The target, a RusA family crossover junction endodeoxyribonuclease from Lactobacillales: MEIKIVIPGQPIQQERPRSRIVQAKGKAPFVSVYDSKRSKDNKAFIASCAVQVKPDVPLDCDLEVEVIFYRELLKSFSKKKTEQALAGQLRPNTKPDIDNYVKAVFDGINGIIWKDDARVVDLKTSKYYSDKPRTEVIVRTIESQQEKLF

The starting design, a 76-residue minibinder: MTAEERLRRELAAERARLRLLRALIRRNVRFSRKYAAPDGEVDFASPEADRAWDEMYRAYYAFQRGVDRVEREAAQ

A model of the two together, with the target as the first chain:
């Protein structure tokens, strides 16, 4: 079984959670930990994309996942650099780190496409430039040899 | 500015941001149903699908600018 998800727009990393000291009069202060509004919006948008292709029941089996990030071309690119980027020869190699992109995607699709991130046993991920900035997610079910042993 | 006035401004900004997000999601749902379903593939070689993607991309960028504006105004 294979599910593909397309997420339009420039890929957005998971931002670090924010915190603030909260103190009501007459009470001890505490630290409130919360997601940035940008991270919350991105999670909701990714979830809305995942819902369009979700299975009837979230997948609860071993999974192979591929995530491909297409970042927008830079305005500073020459014509030659643009051609190299579109051919996949010039790749994004600056921050944000690819693992932060993957975390944002997984947070958005967890519980929709699959039951638990722990079921992802193979992950491949790549960054490219494109004139169609987006994220593509490919999810494939695999038959687990562990199930045959029990 | 009073604490109550600050809270009202923050709530108004949150409501405005949510309206922008819902509009973006609605556009993407319509786009996905026509150009990405059922297999999640978009045929960028199709001129119609390519134009629809460009419209979706512009809507996504407009959403980001709109949120930035709402947040900036609420912080003043």

The site spans a target helix carrying K37, D41, F45, S48 and Q52, and the neighboring strands and loops around K4, V6, P8, E72 and K132 to R134. The binder's first helix lies along the target helix, its connecting loop passes K4, and its second helix covers P8 and the K132 loop. Every structure here is a prediction, and every verdict on binding is drawn from those structures, not from measurement. Each mutant is compared with its parent, the best design up to that point.

## Mutant 1: E14T/E41Y

E14T/E41Y is less likely to bind than the starting design, by the model. In the parent, E14 on the first helix forms a salt bridge with target K37, and E41 in the loop forms one with target K4. Threonine finds no steady partner and tyrosine only grazes K4. Losing charge pairing with these lysines is a plausible cost, and the parent stays.

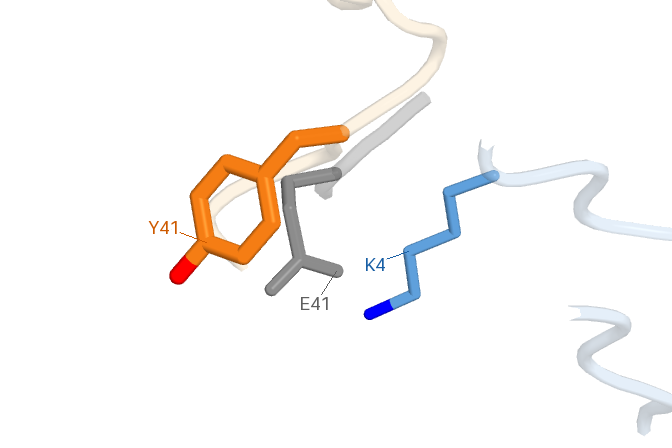
E41Y beside target K4, with the old side chain gray, the new one orange and target residues blue. The close-ups each come from a single predicted structure, whose polar contacts are dashed; the text follows the consensus of the predictions, so the two can differ.

## Mutant 2: N28I/Y60F

With N28I/Y60F, predicted binding becomes much less likely. Binder N28 and Y60 approach target F45 from opposite helices, and Y60 also touches target G9. Both mutations remove polar groups, but the model cannot place the mutant reliably, so there are no new contacts to explain the drop.

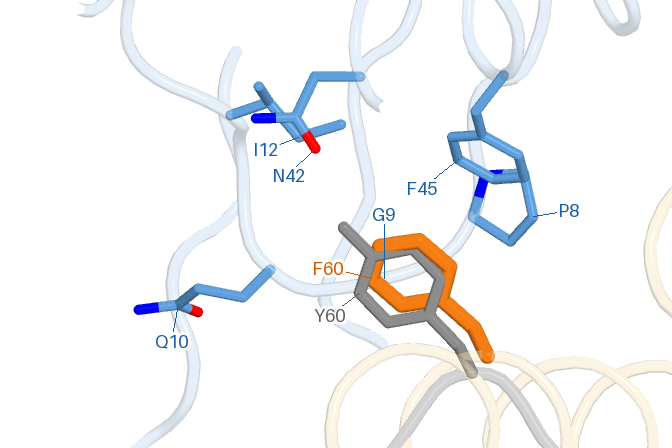
Y60F with target P8, G9, Q10 and F45.

## Mutant 3: V29I/Y57V

The model rates V29I/Y57V more likely to bind, and it becomes the parent. Binder I29 rests against target Q52, as valine did. On the second helix, Y57 had hydrogen-bonded to target E72 and covered P133, whereas valine only brushes P8, G9 and P133. Binder Y61 now reaches target Q10 and E72, so the smaller residue may be making room for a better-placed tyrosine, though I29 could also contribute.

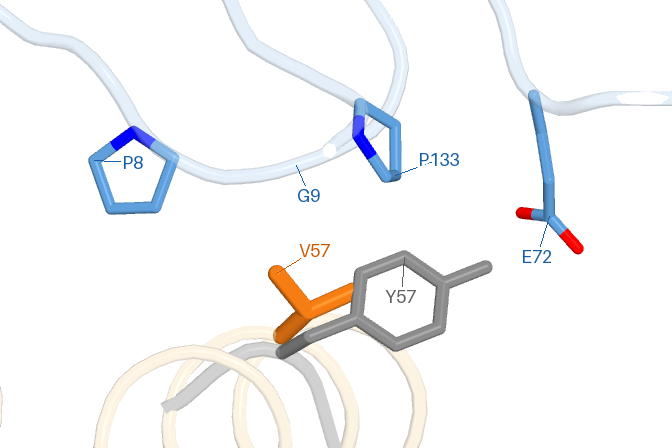
Y57V among target P8, G9, E72 and P133.

## Mutant 4: M56Q/Y61F

M56Q/Y61F is much less likely to bind, by the model. Binder M56 lies against target P8, which the more polar glutamine hardly reaches. F61 keeps a ring against target Q10 and E72 and adds P133, but lacks the hydroxyl that bonded to E72. Either loss could matter, and neither mutation is kept.

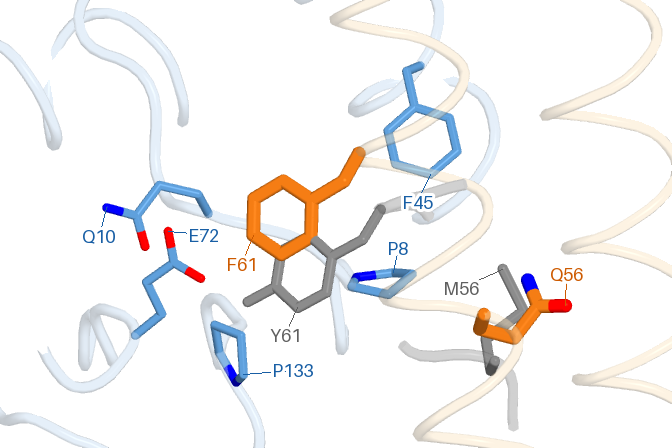
M56Q and Y61F near target P8, Q10, F45 and E72.

## Mutant 5: D50S/W53Y

D50S/W53Y raises the predicted likelihood of binding, and both mutations carry forward. Binder S50 replaces a salt bridge to target K132 with a hydrogen bond. Y53 gives up tryptophan's contact with target V6, stays against P8, K132 and R134, and hydrogen-bonds to the backbone of P133. A single ring may fit more comfortably between the proline and those long side chains.

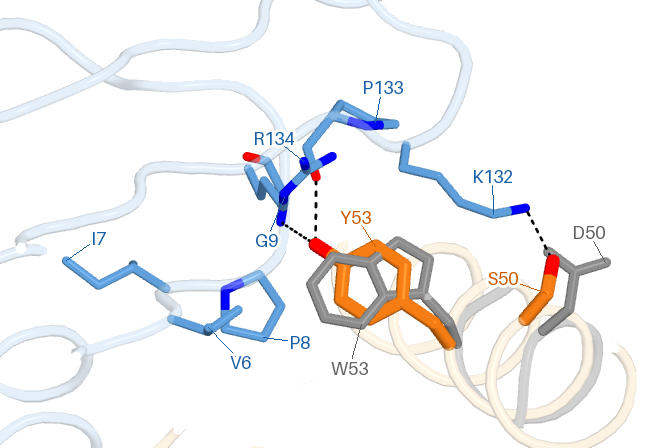
D50S and W53Y with target V6, P8, K132, P133 and R134.

## Mutant 6: Y53W/V57Y

Y53W/V57Y, which restores two starting residues, is judged much less likely to bind. Binder W53 regains target V6 but loses the bond to the P133 backbone, and Y57 recovers its hydrogen bond to target E72. Those recovered contacts do not compensate, suggesting that this stretch of helix prefers less bulk. The parent keeps Y53 and V57.

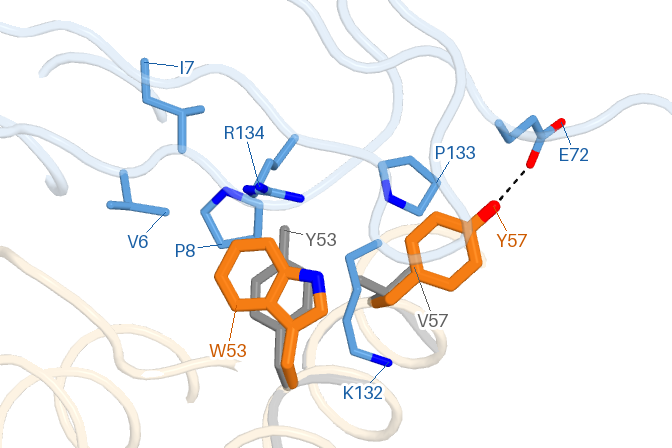
Y53W and V57Y near target V6, P8, E72 and P133.

## Mutant 7: I25R/D54E

By the model, I25R/D54E is far less likely to bind than its parent. Binder R25 still touches target S48, but puts a flexible, charged side chain where a compact nonpolar one sat. E54 keeps aspartate's charge yet loses the salt bridge with target K132, perhaps because the extra methylene misplaces the carboxylate.

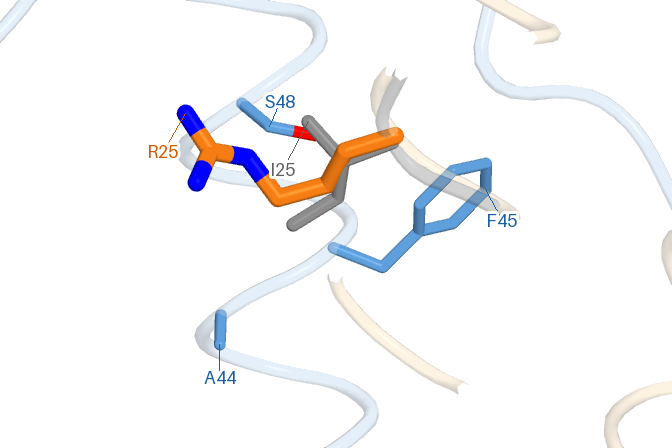
I25R facing target A44, F45 and S48.

## Mutant 8: E14Q/I25Y

E14Q/I25Y also comes out much less likely to bind in the prediction. In this parent, binder E14 only skims target K40, and glutamine makes no lasting contact. Y25 stays on target S48, while binder N28 loses target F45 and binder F63 loses target D41. As with arginine, a large residue at 25 may disturb how the binder sits on the target helix.

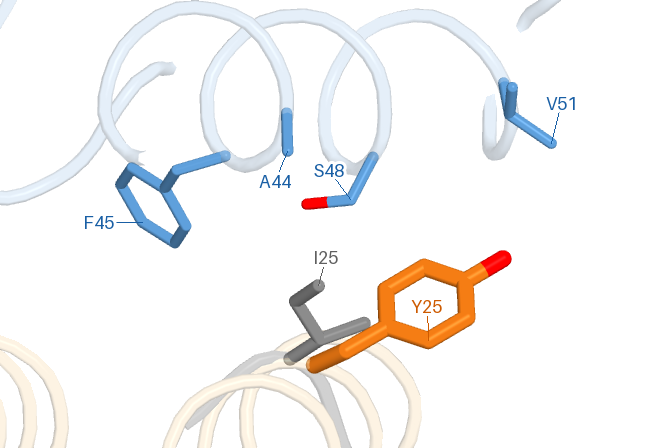
I25Y alongside target A44, F45, S48 and V51.

## Mutant 9: N28L/I29R

N28L/I29R is about as likely to bind as the parent, by the model, and is not adopted. Binder L28 keeps target P8 and trades F45 for S48 and C49, while R29 has only a slight hold on target Q52. Both positions seem to allow some variation, unless a gain at one masks a loss at the other.

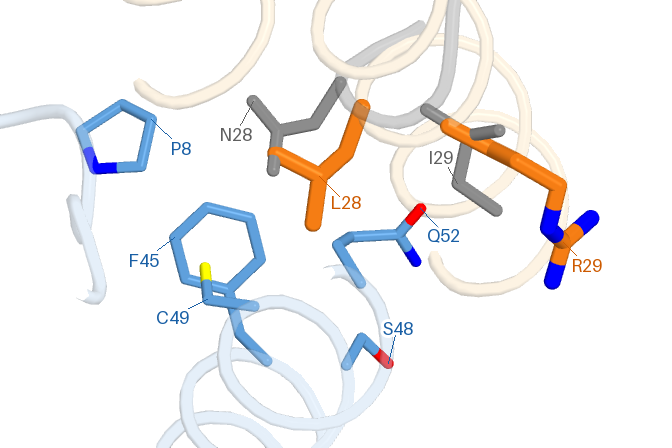
N28L and I29R with target P8, F45, S48, C49 and Q52.

## Mutant 10: L24Y/S50R

L24Y/S50R makes binding much less likely in the model. In the parent, L24 leans on target F45 and S50 hydrogen-bonds to target K132. The mutant has no dependable predicted pose, so any explanation is conjecture: tyrosine may crowd F45, and arginine may be repelled by K132.

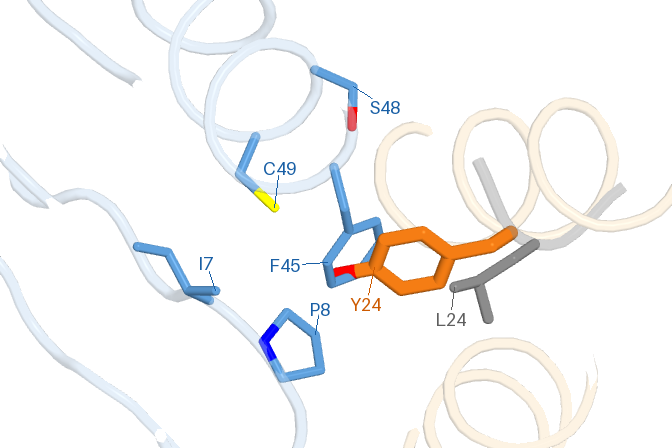
L24Y, laid onto the parent's pose, near target P8, F45, S48 and C49.

## Mutant 11: R17Y/I29M

The prediction for R17Y/I29M is that it is less likely to bind. Binder R17 lies along target K37 and forms a salt bridge with target D41. Tyrosine still touches and hydrogen-bonds to D41, but without the charge or the K37 contact. Since M29 meets target Q52 as isoleucine did, position 17 is the likelier cause. The parent is unchanged.

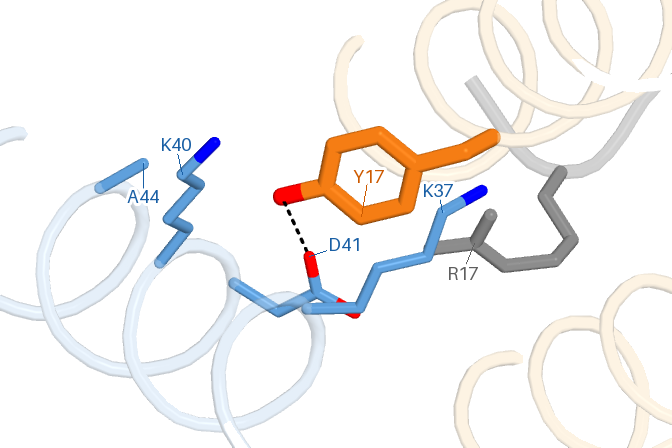
R17Y by target K37, K40, D41 and A44.

## Mutant 12: A36R/Y53F/Y60L

A36R/Y53F/Y60L is more likely to bind, by the model, and takes over as parent. In the binder loop, where alanine had no steady partner, R36 hydrogen-bonds to the backbone of target V6. F53 stays against target P8, K132 and R134 without the bond to P133, so that hydroxyl appears dispensable. L60 keeps target F45 and releases G9. On the first helix, N28 gains a hydrogen bond to target S48 and L21 meets target A44. The benefit cannot be assigned to any one mutation.

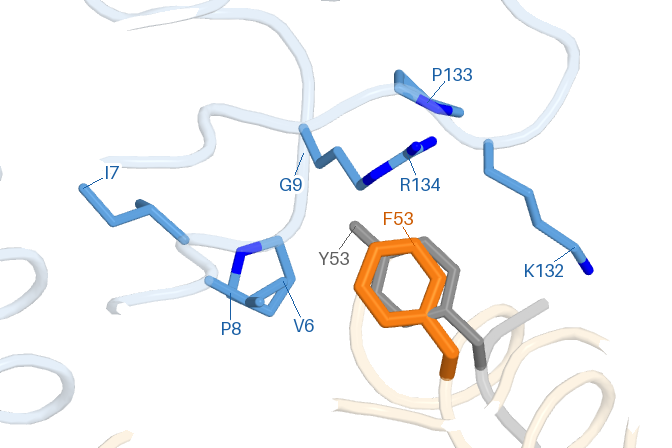
Y53F amid target P8, K132, P133 and R134.

## Mutant 13: N28Y/E41W/V67L

N28Y/E41W/V67L has a much lower predicted chance of binding. Binder Y28 bonds to the backbone of target V6 and spreads over P8, F45, C49 and Q52, but drops the S48 hydrogen bond. W41 covers target K4, V6 and E136 at the expense of the K4 salt bridge. L67 closes in on target D41, which loses its salt bridge with binder R17. The added bulk seems a poor exchange for these polar pairings.

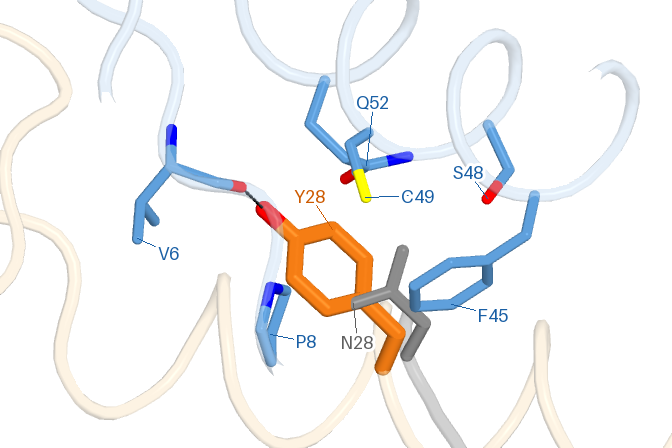
N28Y with target V6, P8, F45, S48, C49 and Q52.

## Mutant 14: L24Y/Y61R

The model finds L24Y/Y61R much less likely to bind. Binder Y24 still contacts target F45, but M56 no longer does, which may reflect crowding. R61 forms a salt bridge with target E72, yet abandons tyrosine's contacts with G9 and Q10, including a hydrogen bond to the Q10 backbone. Charge alone may not replace a ring that fits this target loop.

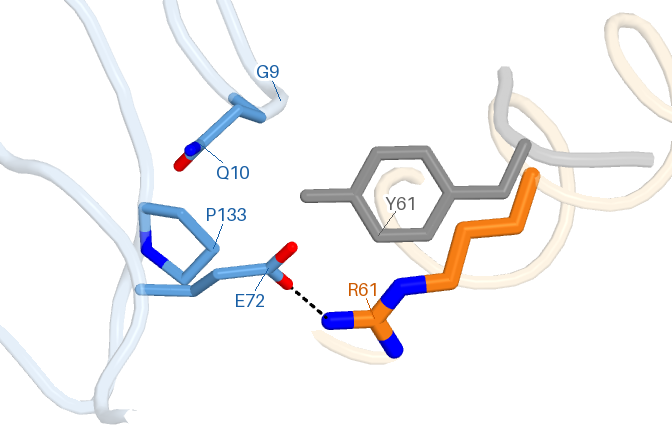
Y61R near target G9, Q10, E72 and P133.

## Mutant 15: S32K/E41Q

S32K/E41Q is modelled as less likely to bind, and the parent stands. Binder K32 keeps serine's contact with target Q52 and bonds to the V6 backbone, apparently displacing binder R36. Q41 loses the salt bridge with target K4, and the backbone hydrogen bond between binder D39 and K4 goes too. Both mutations may loosen the loop's hold on the target strand.

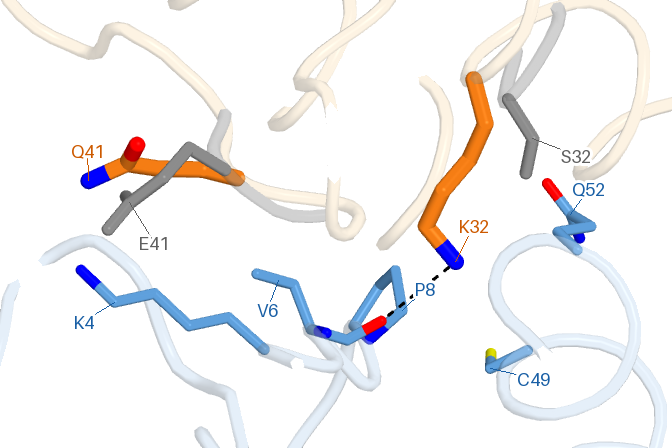
S32K and E41Q with target K4, V6 and Q52.

## Mutant 16: R17M/F53L

R17M/F53L is far less likely to bind, by the model. Binder M17 touches target K37 but leaves D41, and binder E14 loses its salt bridge to K37. L53 keeps target P8 and K132 but falls short of R134, while binder F44 slips off K132. Both ends of the interface lose contacts, so either mutation may be responsible.

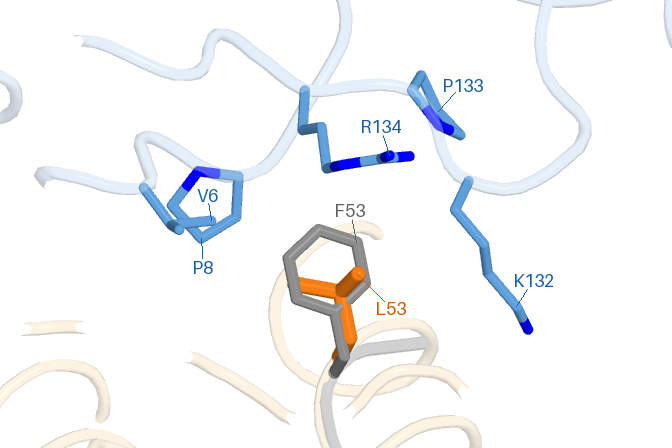
F53L beside target P8, K132 and R134.

## The resulting design

The best design is mutant 12, which differs from the start by V29I/A36R/D50S/W53F/Y57V/Y60L. It has a confidently predicted interface and, by the model, is much more likely to bind than the starting design.

Its sequence: MTAEERLRRELAAERARLRLLRALIRRNIRFSRKYRAPDGEVDFASPEASRAFDEMVRALYAFQRGVDRVEREAAQ

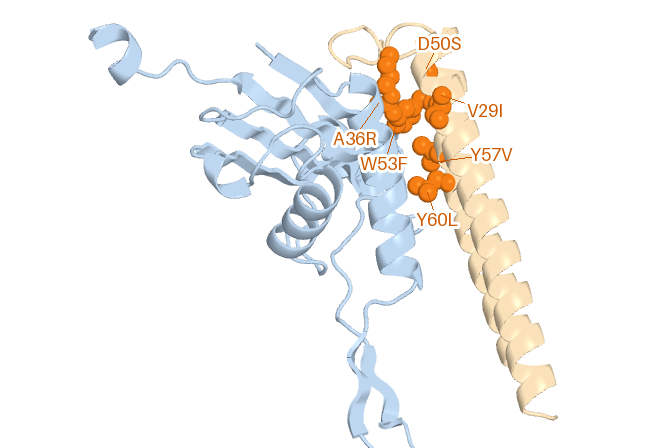
The final complex, with the target pale blue, the binder pale orange and side chains that differ from the start as orange spheres.

## What the target wants

Because every mutant combines mutations, preferences at single positions are inferences. The predictions favor a nonpolar center of moderate size, with binder L24, M56, V57 and L60 around target P8 and F45, and L21 and I25 against target A44 and S48. They favor a single aromatic ring at binder 53, phenylalanine or tyrosine, between target P8, K132 and R134. With valine at 57, tyrosine at 61 suits target G9, Q10 and E72, offering both a ring and a hydroxyl.

Around that center, the predictions favor well-placed polar partners. Binder E14, E41 and D54 pair with target K37, K4 and K132, and binder R17 with target D41. Serine at binder 50 also serves K132, while binder R36 and D39 hold the target strand through its backbone. Binder 28 and 29 look more tolerant, with asparagine or leucine workable at 28.

The changes to avoid, by the model, are large side chains at binder 24 and 25, tryptophan at 53 together with tyrosine at 57, and loss of R17, E41 or Y61. A larger residue that touches more of this target does not by itself improve predicted binding.